# Tuning an antibody Fv against L-fucose mutarotase

The target is L-fucose mutarotase from *Histophilus somni*, an enzyme that interconverts the α and β forms of L-fucose. The binding site centers on a helix bearing aromatic and charged side chains, bordered by a strand, loops and another helix.

Target sequence: MLKGIHPAISPDLLKILAEMGHGDELVLSDAHFPAHQLHHKVVRADGISINSLLTGIAPLFEFDTYTEAPLIMMQAVEGDSLDPAVEQSYLQTIKSAVGNVPKLARMDRFAFYERAKQAYAVVITGETAKYGNIIIKKGVTPVK

Starting Fv: VH: QITLKESGPTLVKPTQTLTLTCTFSGFPLNPVGDAISWIRQPPGKALEWLASIYFDDDKAYNPSLKSRLTVTKDTSKNQVVLTMTNMDPVDTATYYCARTESTKFDYWGQGTLVTVSS VL: DIQMTQSPSSLSTSVGDRVTITCRASQDIGKFLAWYQQKPGKAPKLLIYDASKLQSGVASRFSGSGSGTDFTFTISSLQPEDVATYFCQQSVVSPRTFGQGTKLEIK

Structure prediction before any mutation:
């Protein structure tokens, strides 16, 4: 455990966050997401919620400002509706950490999977919320 | 070799329900990325996606037609069935089934023309 | 819904000419764009996916480029068998939507 690093951030995840460059994307996926089939670089965060990860990640992570939506989630499939509480909890967690709310876009399941294949890494979590997967895009970290 | 073929009636009357079957071979549905999709094309007009059904039985429907559409599959028979209720003459079109591999429609059936008239 | 607008609506050129067709999306679709060829009386055939990737078995004279909202499809040297209608399609959001088509003819 390091001072200033949230306990949910594993050493492997911390390494990935530090390695990511401007425009790189990270997938925080629910427990059912086919991470190992879609990507060669998977970090497991079993039993940890996406909100807990976002609480730890957001203070370390500069969200990209050169894109319309640095946050991406899935559209609901047929017969389902989105639970607005899931999106709102993620946005509130980020707002609490960084003071602003980045823009969020939705995409269909297959477009999300293709985007996930191109990400820097996938973090498979213990998240159980339907449509709770989120992709976050790293910006340029300001030097003081 | 990957093949898809649409079957069903070529003439239906207004208000009737259309049932079309897509029989496919040469590929199993992959649990990630594969679906069978239904797309129609009215004569001389653009293609319109109707519905998709995935390996895990997830479904997607065009919102403008969602109340009228049902898609089901029987993987033991390599068949996907589209049902469209309350047919109207504006629904006259060639109906295609296509394999969806991730984000693309990479193989198409030959299509079946469905005419809706009294 | 994302509207896909193609230009031109029809085109008549000579064998051997370079053909360019454009497609504009009503909002950013990244690279989630495909191009299809449809010959009269036939089903569409996938040519290009992810904006620029050539589908297996498709002739190398076909190419695609672009990202975001503006996309270009090119035939480097038109052949007689390329007479068809060409469609773009976005796959970033549901419903997946197609352009209205560009009819290509030979003079």
């Amino acid at each position: 455990m390091l001072k200033g690093i949230h306990p949910a951030i594993s050493p492997d995840l911390l390494k990935i966050l530090a390695e990511m460059g401007h425009g790189d994307e990270l997938v925080l996926s629910d427990a059912h997401f086919p991470a190992h089939q879609l990507h060669h670089k998977v970090v497991r965060a079993d039993g940890i919620s996406i909100n807990s990860l976002l609480t730890g990640i957001a203070p370390l992570f500069e969200f990209d400002t050169y894109t319309e939506a640095p946050l991406i989630m899935m559209q609901a499939v047929e017969g389902d509706s989105l639970d607005p509480a899931v999106e709102q909890s993620y946005l509130q967690t980020i707002k609490s950490a960084v003071g602003n709310v980045p823009k969020l876009a939705r995409m269909d399941r297959f477009a999300f999977y293709e985007r996930a294949k191109q990400a820097y890494a996938v973090v498979i979590t213990g998240e159980t919320a339907k449509y709770g997967n989120i992709i976050i895009k790293k910006g340029v970290t300001p030097v003081k | 070799q990957i093949t898809l073929k649409e079957s069903g009636p070529t003439l239906v009357k207004p208000t009737q329900t259309l049932t079309l079957t897509c029989t496919f071979s040469g590929f199993p549905l992959n649990p990630v990325g594969d679906a069978i999709s239904w797309i129609r094309q009215p004569p001389g007009k653009a293609l319109e996606w109707l519905a998709s059904i995935y390996f895990d039985d997830d479904k997607a429907y065009n919102p403008s037609l969602k109340s009228r559409l049902t898609v089901t599959k029987d993987t033991s028979k390599n068949q996907v069935v589209l049902t469209m209720t309350n047919m109207d003459p504006v629904d006259t079109a060639t109906y295609y089934c296509a394999r969806t591999e991730s984000t693309k429609f990479d193989y198409w059936g030959q299509g079946t023309l469905v005419t809706v008239s009294s | 819904d994302i509207q896909m607008t193609q230009s031109p609506s029809s085109l008549s050129t000579s064998v051997g000419d370079r053909v360019t067709i454009t497609c504009r999306a009503s909002q950013d679709i990244g690279k989630f764009l495909a191009w299809y060829q449809q010959k009269p009386g036939k089903a569409p055939k996938l040519l290009i996916y992810d904006a620029s990737k050539l589908q297996s078995g498709v002739a190398s004279r076909f190419s695609g480029s672009g990202s975001g909202t503006d996309f270009t499809f090119t035939i480097s040297s038109l052949q007689p068998e390329d007479v068809a209608t060409y469609f773009c399609q976005q796959s970033v959001v549901s419903p997946r939507t197609f352009g209205q088509g560009t009819k290509l003819e030979i003079k």

All structures and effects described here are model predictions, untested by experiment. Antibody residues carry the prefix H: (heavy) or L: (light) and are numbered sequentially along each chain; target residues have no prefix.

Initially, CDR-H1 lies against Pro34, Gln37 and Tyr113, and CDR-H2 meets Glu78, Arg109 and Phe110. CDR-H3 and CDR-L1 share Ala111 and Glu114, while CDR-L3 reaches Gln75, Met107 and Asp108. Each candidate is compared with the parent, the best design so far.

## 1. L:Val93Leu/L:Ser94Thr

L:Val93Leu/L:Ser94Thr is predicted to bind worse. In the parent, L:Val93 grazes Gln75 and Arg106 through Asp108, and L:Ser94 makes a backbone hydrogen bond with Gln75. The candidate cannot be placed reliably on the target, so contacts do not explain the loss.

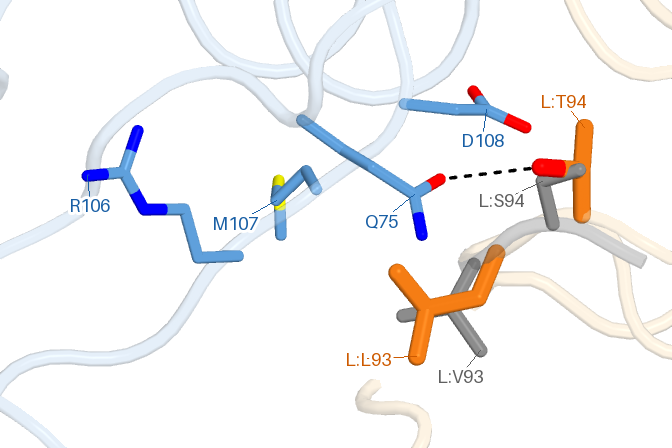
L:Val93Leu/L:Ser94Thr, with old side chains in gray, new ones in orange, and target Gln75, Arg106, Met107 and Asp108 in blue. Here and below, any dashes link polar atoms that lie close in one sampled model; only those that persist from model to model count as bonds in the text.

## 2. H:Thr100Leu/H:Ser102Ile/L:Ser94Gln

H:Thr100Leu/H:Ser102Ile/L:Ser94Gln is expected to reduce affinity, and its binding geometry is uncertain. Isoleucine lacks the hydroxyl that H:Ser102 offers Glu114, but changes at the Gln75 partner L:Ser94 or the previously unengaged H:Thr100 could also matter.

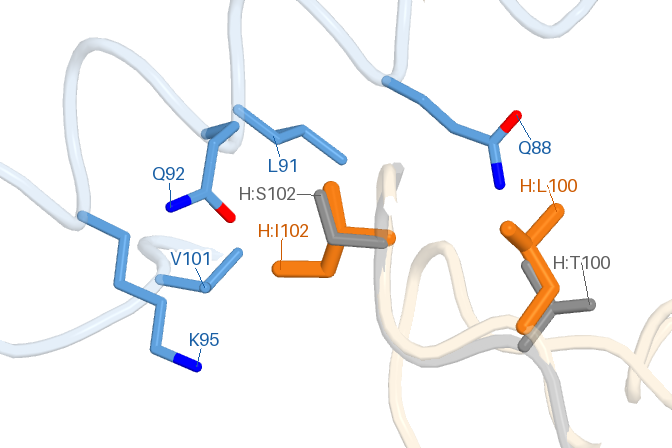
H:Ser102Ile/H:Thr100Leu, with the old binder superposed on the new pose and Gln88, Leu91, Gln92 and Lys95 drawn.

## 3. H:Ala35Val/H:Ser102Asn/L:Phe32Tyr

H:Ala35Val/H:Ser102Asn/L:Phe32Tyr is computed to be unfavorable. H:Ser102 and L:Phe32 both touch Glu114 in the parent, whereas H:Ala35 has no stable contact. Larger side chains may crowd this region, but no dependable complex emerges to show it.

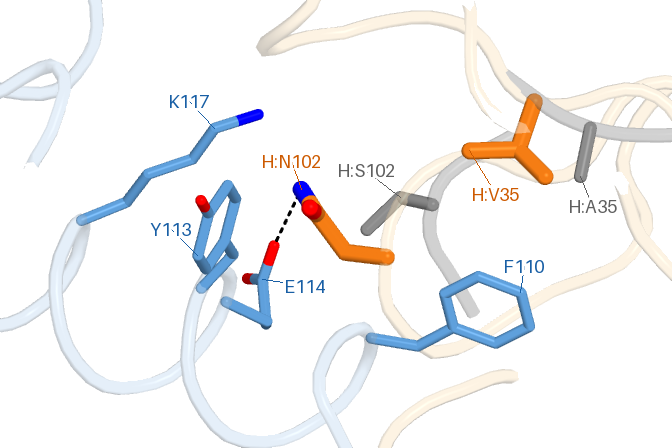
H:Ser102Asn/H:Ala35Val with Phe110, Tyr113, Glu114 and Lys117.

## 4. H:Tyr61His/H:Ser102Arg

With H:Tyr61His/H:Ser102Arg, predicted binding is essentially unchanged. Histidine adds hydrogen bonding to Glu78, and arginine replaces serine's hydrogen bond to Glu114 with a salt bridge. However, arginine also approaches the positive Lys117, and backbone hydrogen bonds from H:Lys59 to Glu78 and L:Ser94 to Gln75 disappear. Gains and losses plausibly cancel, and the parent is retained.

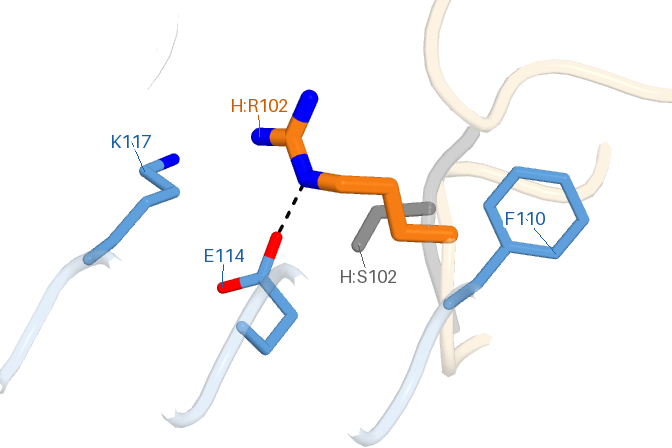
H:Ser102Arg with Phe110, Glu114 and Lys117.

## 5. H:Asp58Thr/H:Lys104Tyr

H:Asp58Thr/H:Lys104Tyr is predicted to bind worse, with an unresolved pose. H:Lys104 has no lasting target contact, but H:Asp58 forms a salt bridge with Arg109. Neutral threonine cannot supply that charge pairing, a possible cause of the loss.

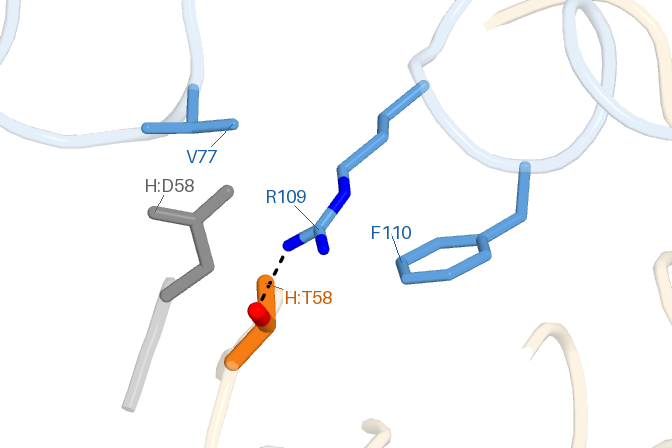
H:Asp58Thr with Val77, Arg109 and Phe110.

## 6. H:Val32Ala/H:Gly33Met

H:Val32Ala/H:Gly33Met is expected to enhance affinity and becomes the parent. Alanine keeps valine's contact with Pro34 but gives up Gln37 and Tyr113. Where glycine only brushed Phe110, methionine lies against Tyr113 and Glu114. Its flexible, nonpolar side chain suits an aromatic neighbor and may outweigh the lost packing. Elsewhere, H:Asp58 gains a salt bridge with Lys130.

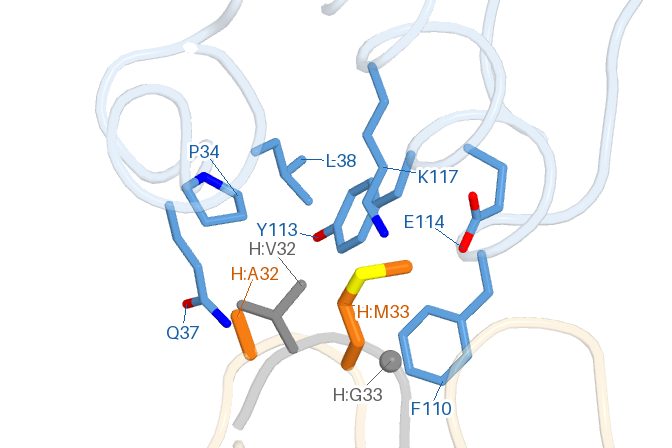
H:Val32Ala/H:Gly33Met with Pro34, Gln37, Phe110, Tyr113 and Glu114.

## 7. H:Asp34Val/H:Tyr61Asn/H:Ser102Arg

H:Asp34Val/H:Tyr61Asn/H:Ser102Arg reduces predicted binding. Valine, like aspartate, scarcely reaches Phe110, and asparagine preserves contact with Glu78. Arginine again pairs with Glu114 close to Lys117. That repulsion and a lost salt bridge between H:Lys66 and Glu78 may contribute.

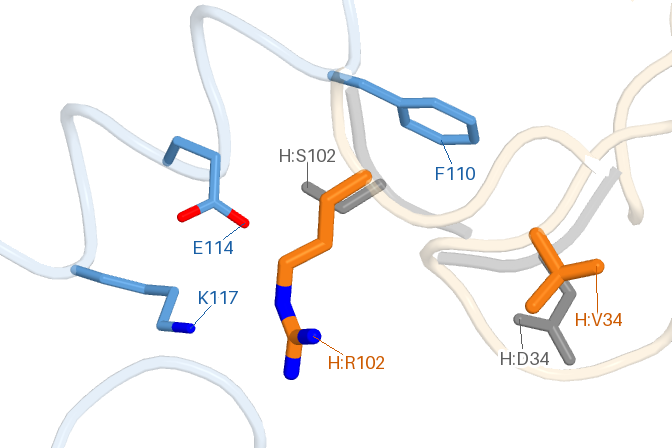
H:Ser102Arg/H:Asp34Val with Phe110, Glu114 and Lys117.

## 8. H:Phe55Tyr/L:Val93Leu/L:Ser94Thr

H:Phe55Tyr/L:Val93Leu/L:Ser94Thr is predicted to bind better and is carried forward. H:Phe55 only skims Arg109, whereas tyrosine nestles against Phe110 and Tyr113 and hydrogen-bonds to the latter. L:Leu93 remains peripheral, and L:Thr94 keeps the Gln75 bond while adding one to Asp108. The light-chain pair alone was unfavorable in candidate 1, which points toward tyrosine as the helpful change, although the parents differ.

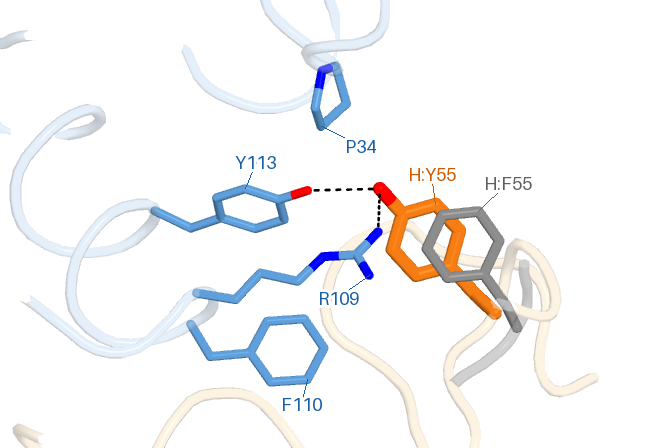
H:Phe55Tyr with Pro34, Arg109, Phe110 and Tyr113.

## 9. H:Asp34Glu/H:Ser102Gly/H:Thr103Val

H:Asp34Glu/H:Ser102Gly/H:Thr103Val is computed to be strongly unfavorable. It lengthens an acidic side chain near Phe110 and strips the hydroxyls from H:Ser102, bonded to Glu114, and H:Thr103, beside Ala111. Without a trustworthy structure, the cause remains open.

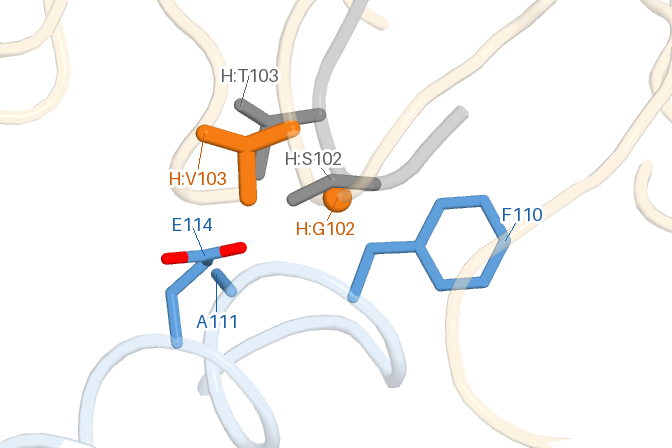
H:Thr103Val/H:Ser102Gly with Phe110, Ala111 and Glu114.

## 10. H:Tyr55Trp/L:Ser91His/L:Thr94Arg

H:Tyr55Trp/L:Ser91His/L:Thr94Arg is predicted to bind far worse, with no well-defined pose. Bulkier residues replace H:Tyr55 at Tyr113, L:Ser91 near Asp108 and Ala111, and L:Thr94 at Gln75 and Asp108. Crowding and lost hydrogen bonds are both plausible.

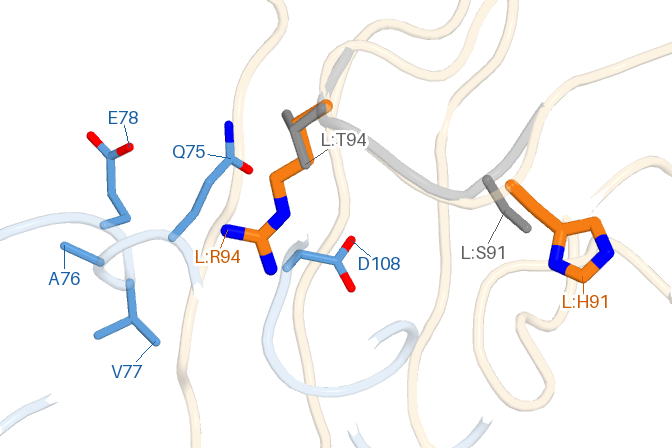
L:Thr94Arg/L:Ser91His, with the old binder superposed on the new pose and Gln75, Val77, Glu78 and Asp108 drawn.

## 11. H:Asp58Met/L:Phe32Tyr/L:Val92Asn

H:Asp58Met/L:Phe32Tyr/L:Val92Asn is expected to reduce affinity sharply, and its new contacts cannot be assigned. Methionine removes the carboxylate that engages Arg109, Lys130 and Tyr131, while the light-chain mutations make the residues touching Met107 more polar. Either change could be costly.

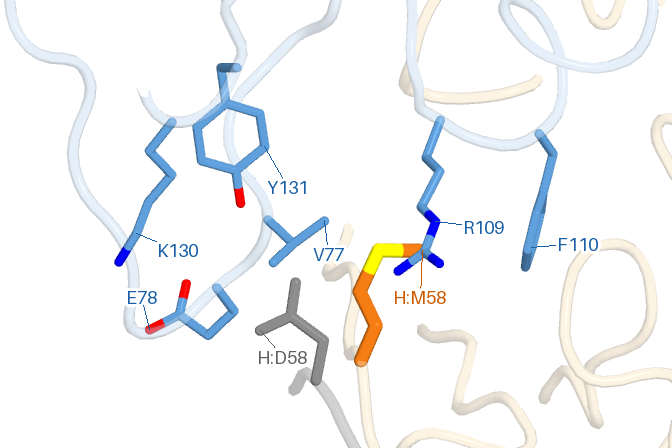
H:Asp58Met with Glu78, Arg109, Lys130 and Tyr131.

## 12. H:Asp34Leu/L:Gly30Glu

With H:Asp34Leu/L:Gly30Glu, predicted binding is improved, giving a new parent. Glutamate forms a salt bridge with Arg115, where glycine had no consistent contact. Leucine remains marginal to Phe110. The added charge pair is the visible explanation, but removing the heavy-chain charge may also help.

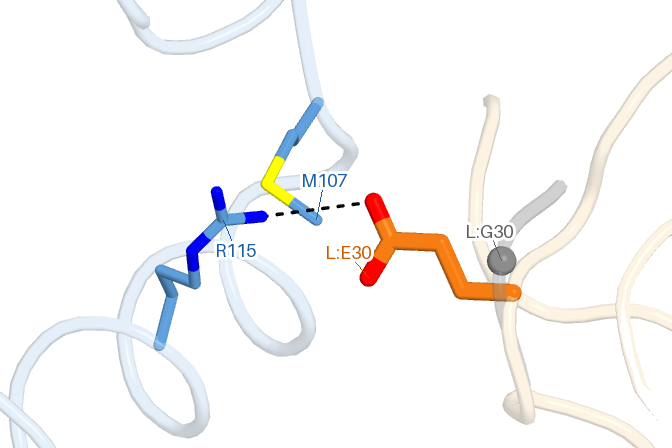
L:Gly30Glu with Met107 and Arg115.

## 13. H:Ala32Val/H:Ser102Gly/L:Ile29Val

H:Ala32Val/H:Ser102Gly/L:Ile29Val leaves predicted binding about the same, so the parent stays. H:Val32 trades a backbone hydrogen bond with Gln37 for packing against Gln37 and Tyr113. Glycine loses the Glu114 hydrogen bond, and L:Val29 stays out of contact. Glycine is thus tolerated here, suggesting that it does not by itself explain candidate 9.

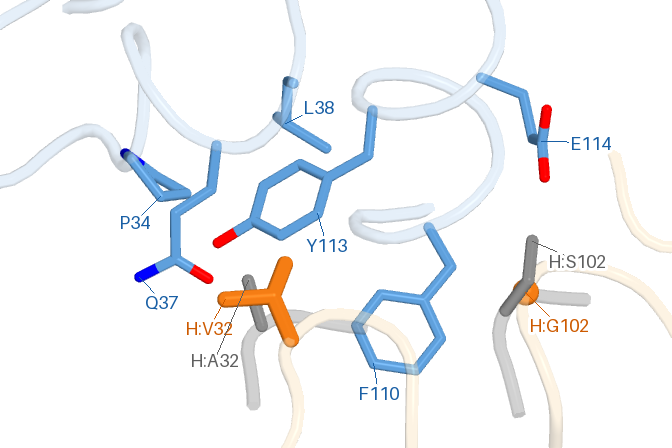
H:Ala32Val/H:Ser102Gly with Pro34, Gln37, Tyr113 and Glu114.

## 14. H:Ala32Val/L:Arg96Tyr

H:Ala32Val/L:Arg96Tyr is computed to be favorable and becomes the parent. Valine extends alanine's packing from Pro34 to Gln37, Leu38 and Tyr113. Tyrosine replaces arginine's salt bridge to Asp108 with a hydrogen bond and close packing. L:Leu93 settles against Arg106 and Met107, although L:Thr94 loses its Asp108 bond. A closer overall fit may explain the gain, but neither mutation is isolated.

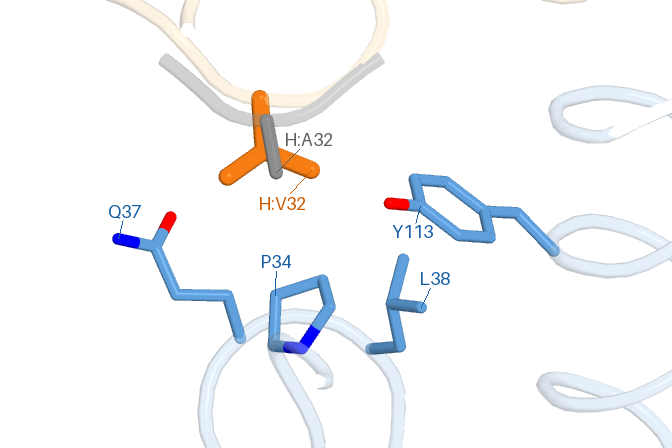
H:Ala32Val with Pro34, Gln37, Leu38 and Tyr113.

## 15. L:Thr94Ser/L:Tyr96Pro

L:Thr94Ser/L:Tyr96Pro is computed to be roughly neutral and is not adopted. Serine keeps only the backbone hydrogen bond with Gln75, and proline gives up Asp108. Either the lost contacts contribute little, or new packing of H:Tyr54 and H:Asp58 against Val77 compensates.

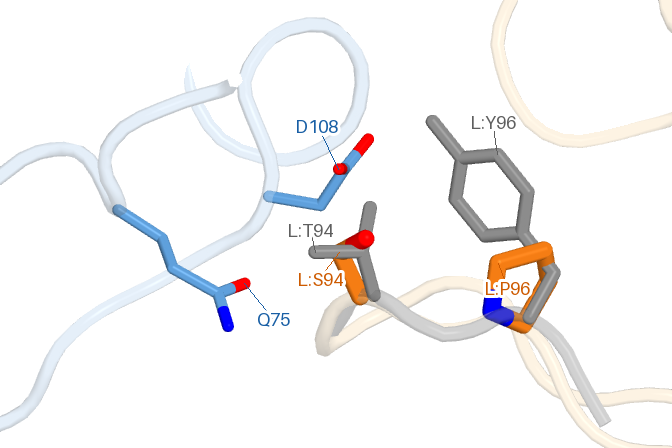
L:Thr94Ser/L:Tyr96Pro with Gln75 and Asp108.

## The resulting design

Candidate 14 is best overall and is predicted to bind far better than the starting Fv. It carries H:Gly33Met/H:Asp34Leu/H:Phe55Tyr and L:Gly30Glu/L:Val93Leu/L:Ser94Thr/L:Arg96Tyr, with H:Val32 restored.

Final Fv: VH: QITLKESGPTLVKPTQTLTLTCTFSGFPLNPVMLAISWIRQPPGKALEWLASIYYDDDKAYNPSLKSRLTVTKDTSKNQVVLTMTNMDPVDTATYYCARTESTKFDYWGQGTLVTVSS VL: DIQMTQSPSSLSTSVGDRVTITCRASQDIEKFLAWYQQKPGKAPKLLIYDASKLQSGVASRFSGSGSGTDFTFTISSLQPEDVATYFCQQSVLTPYTFGQGTKLEIK

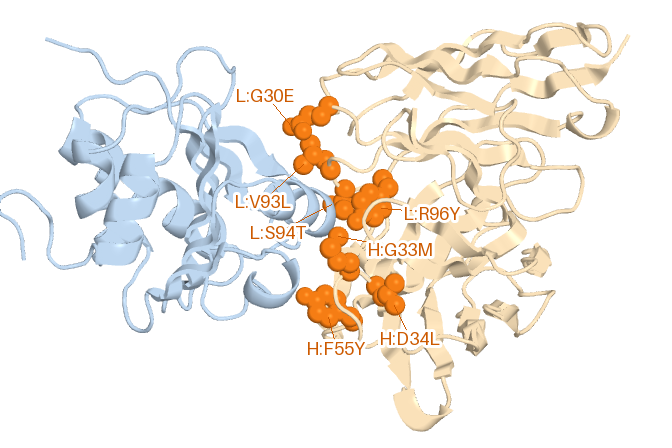
The final complex, with the target in pale blue, the binder in pale orange, and side chains that differ from the start as orange spheres.

## What this target wants from a binder

The predictions favor nonpolar and aromatic cover over Phe110, Tyr113 and the adjoining Pro34 and Leu38. H:Val32, H:Met33, H:Tyr54, H:Tyr55 and H:Thr103 provide it, with H:Tyr55 also hydrogen-bonding to Tyr113. Around this patch, they favor acidic residues facing basic ones: H:Asp56 and H:Asp58 at Arg109, H:Asp58 at Lys130, and L:Glu30 at Arg115.

In CDR-L3, the preferred design sets aliphatic L:Val92 and L:Leu93 against Met107, with a small hydroxyl residue at L:94 beside Gln75. The contact between L:Tyr96 and Asp108 appears dispensable, as does the hydrogen bond from H:Ser102 to Glu114. Arginine at H:102, near Lys117, brings no predicted gain in either combination tried.

The predictions disfavor candidates that remove the H:Asp58 charge, carry L:Phe32Tyr, or put long side chains at L:94, as well as those containing H:Tyr55Trp or H:Thr103Val. Each of these changes comes with other mutations, so their individual costs remain inferences.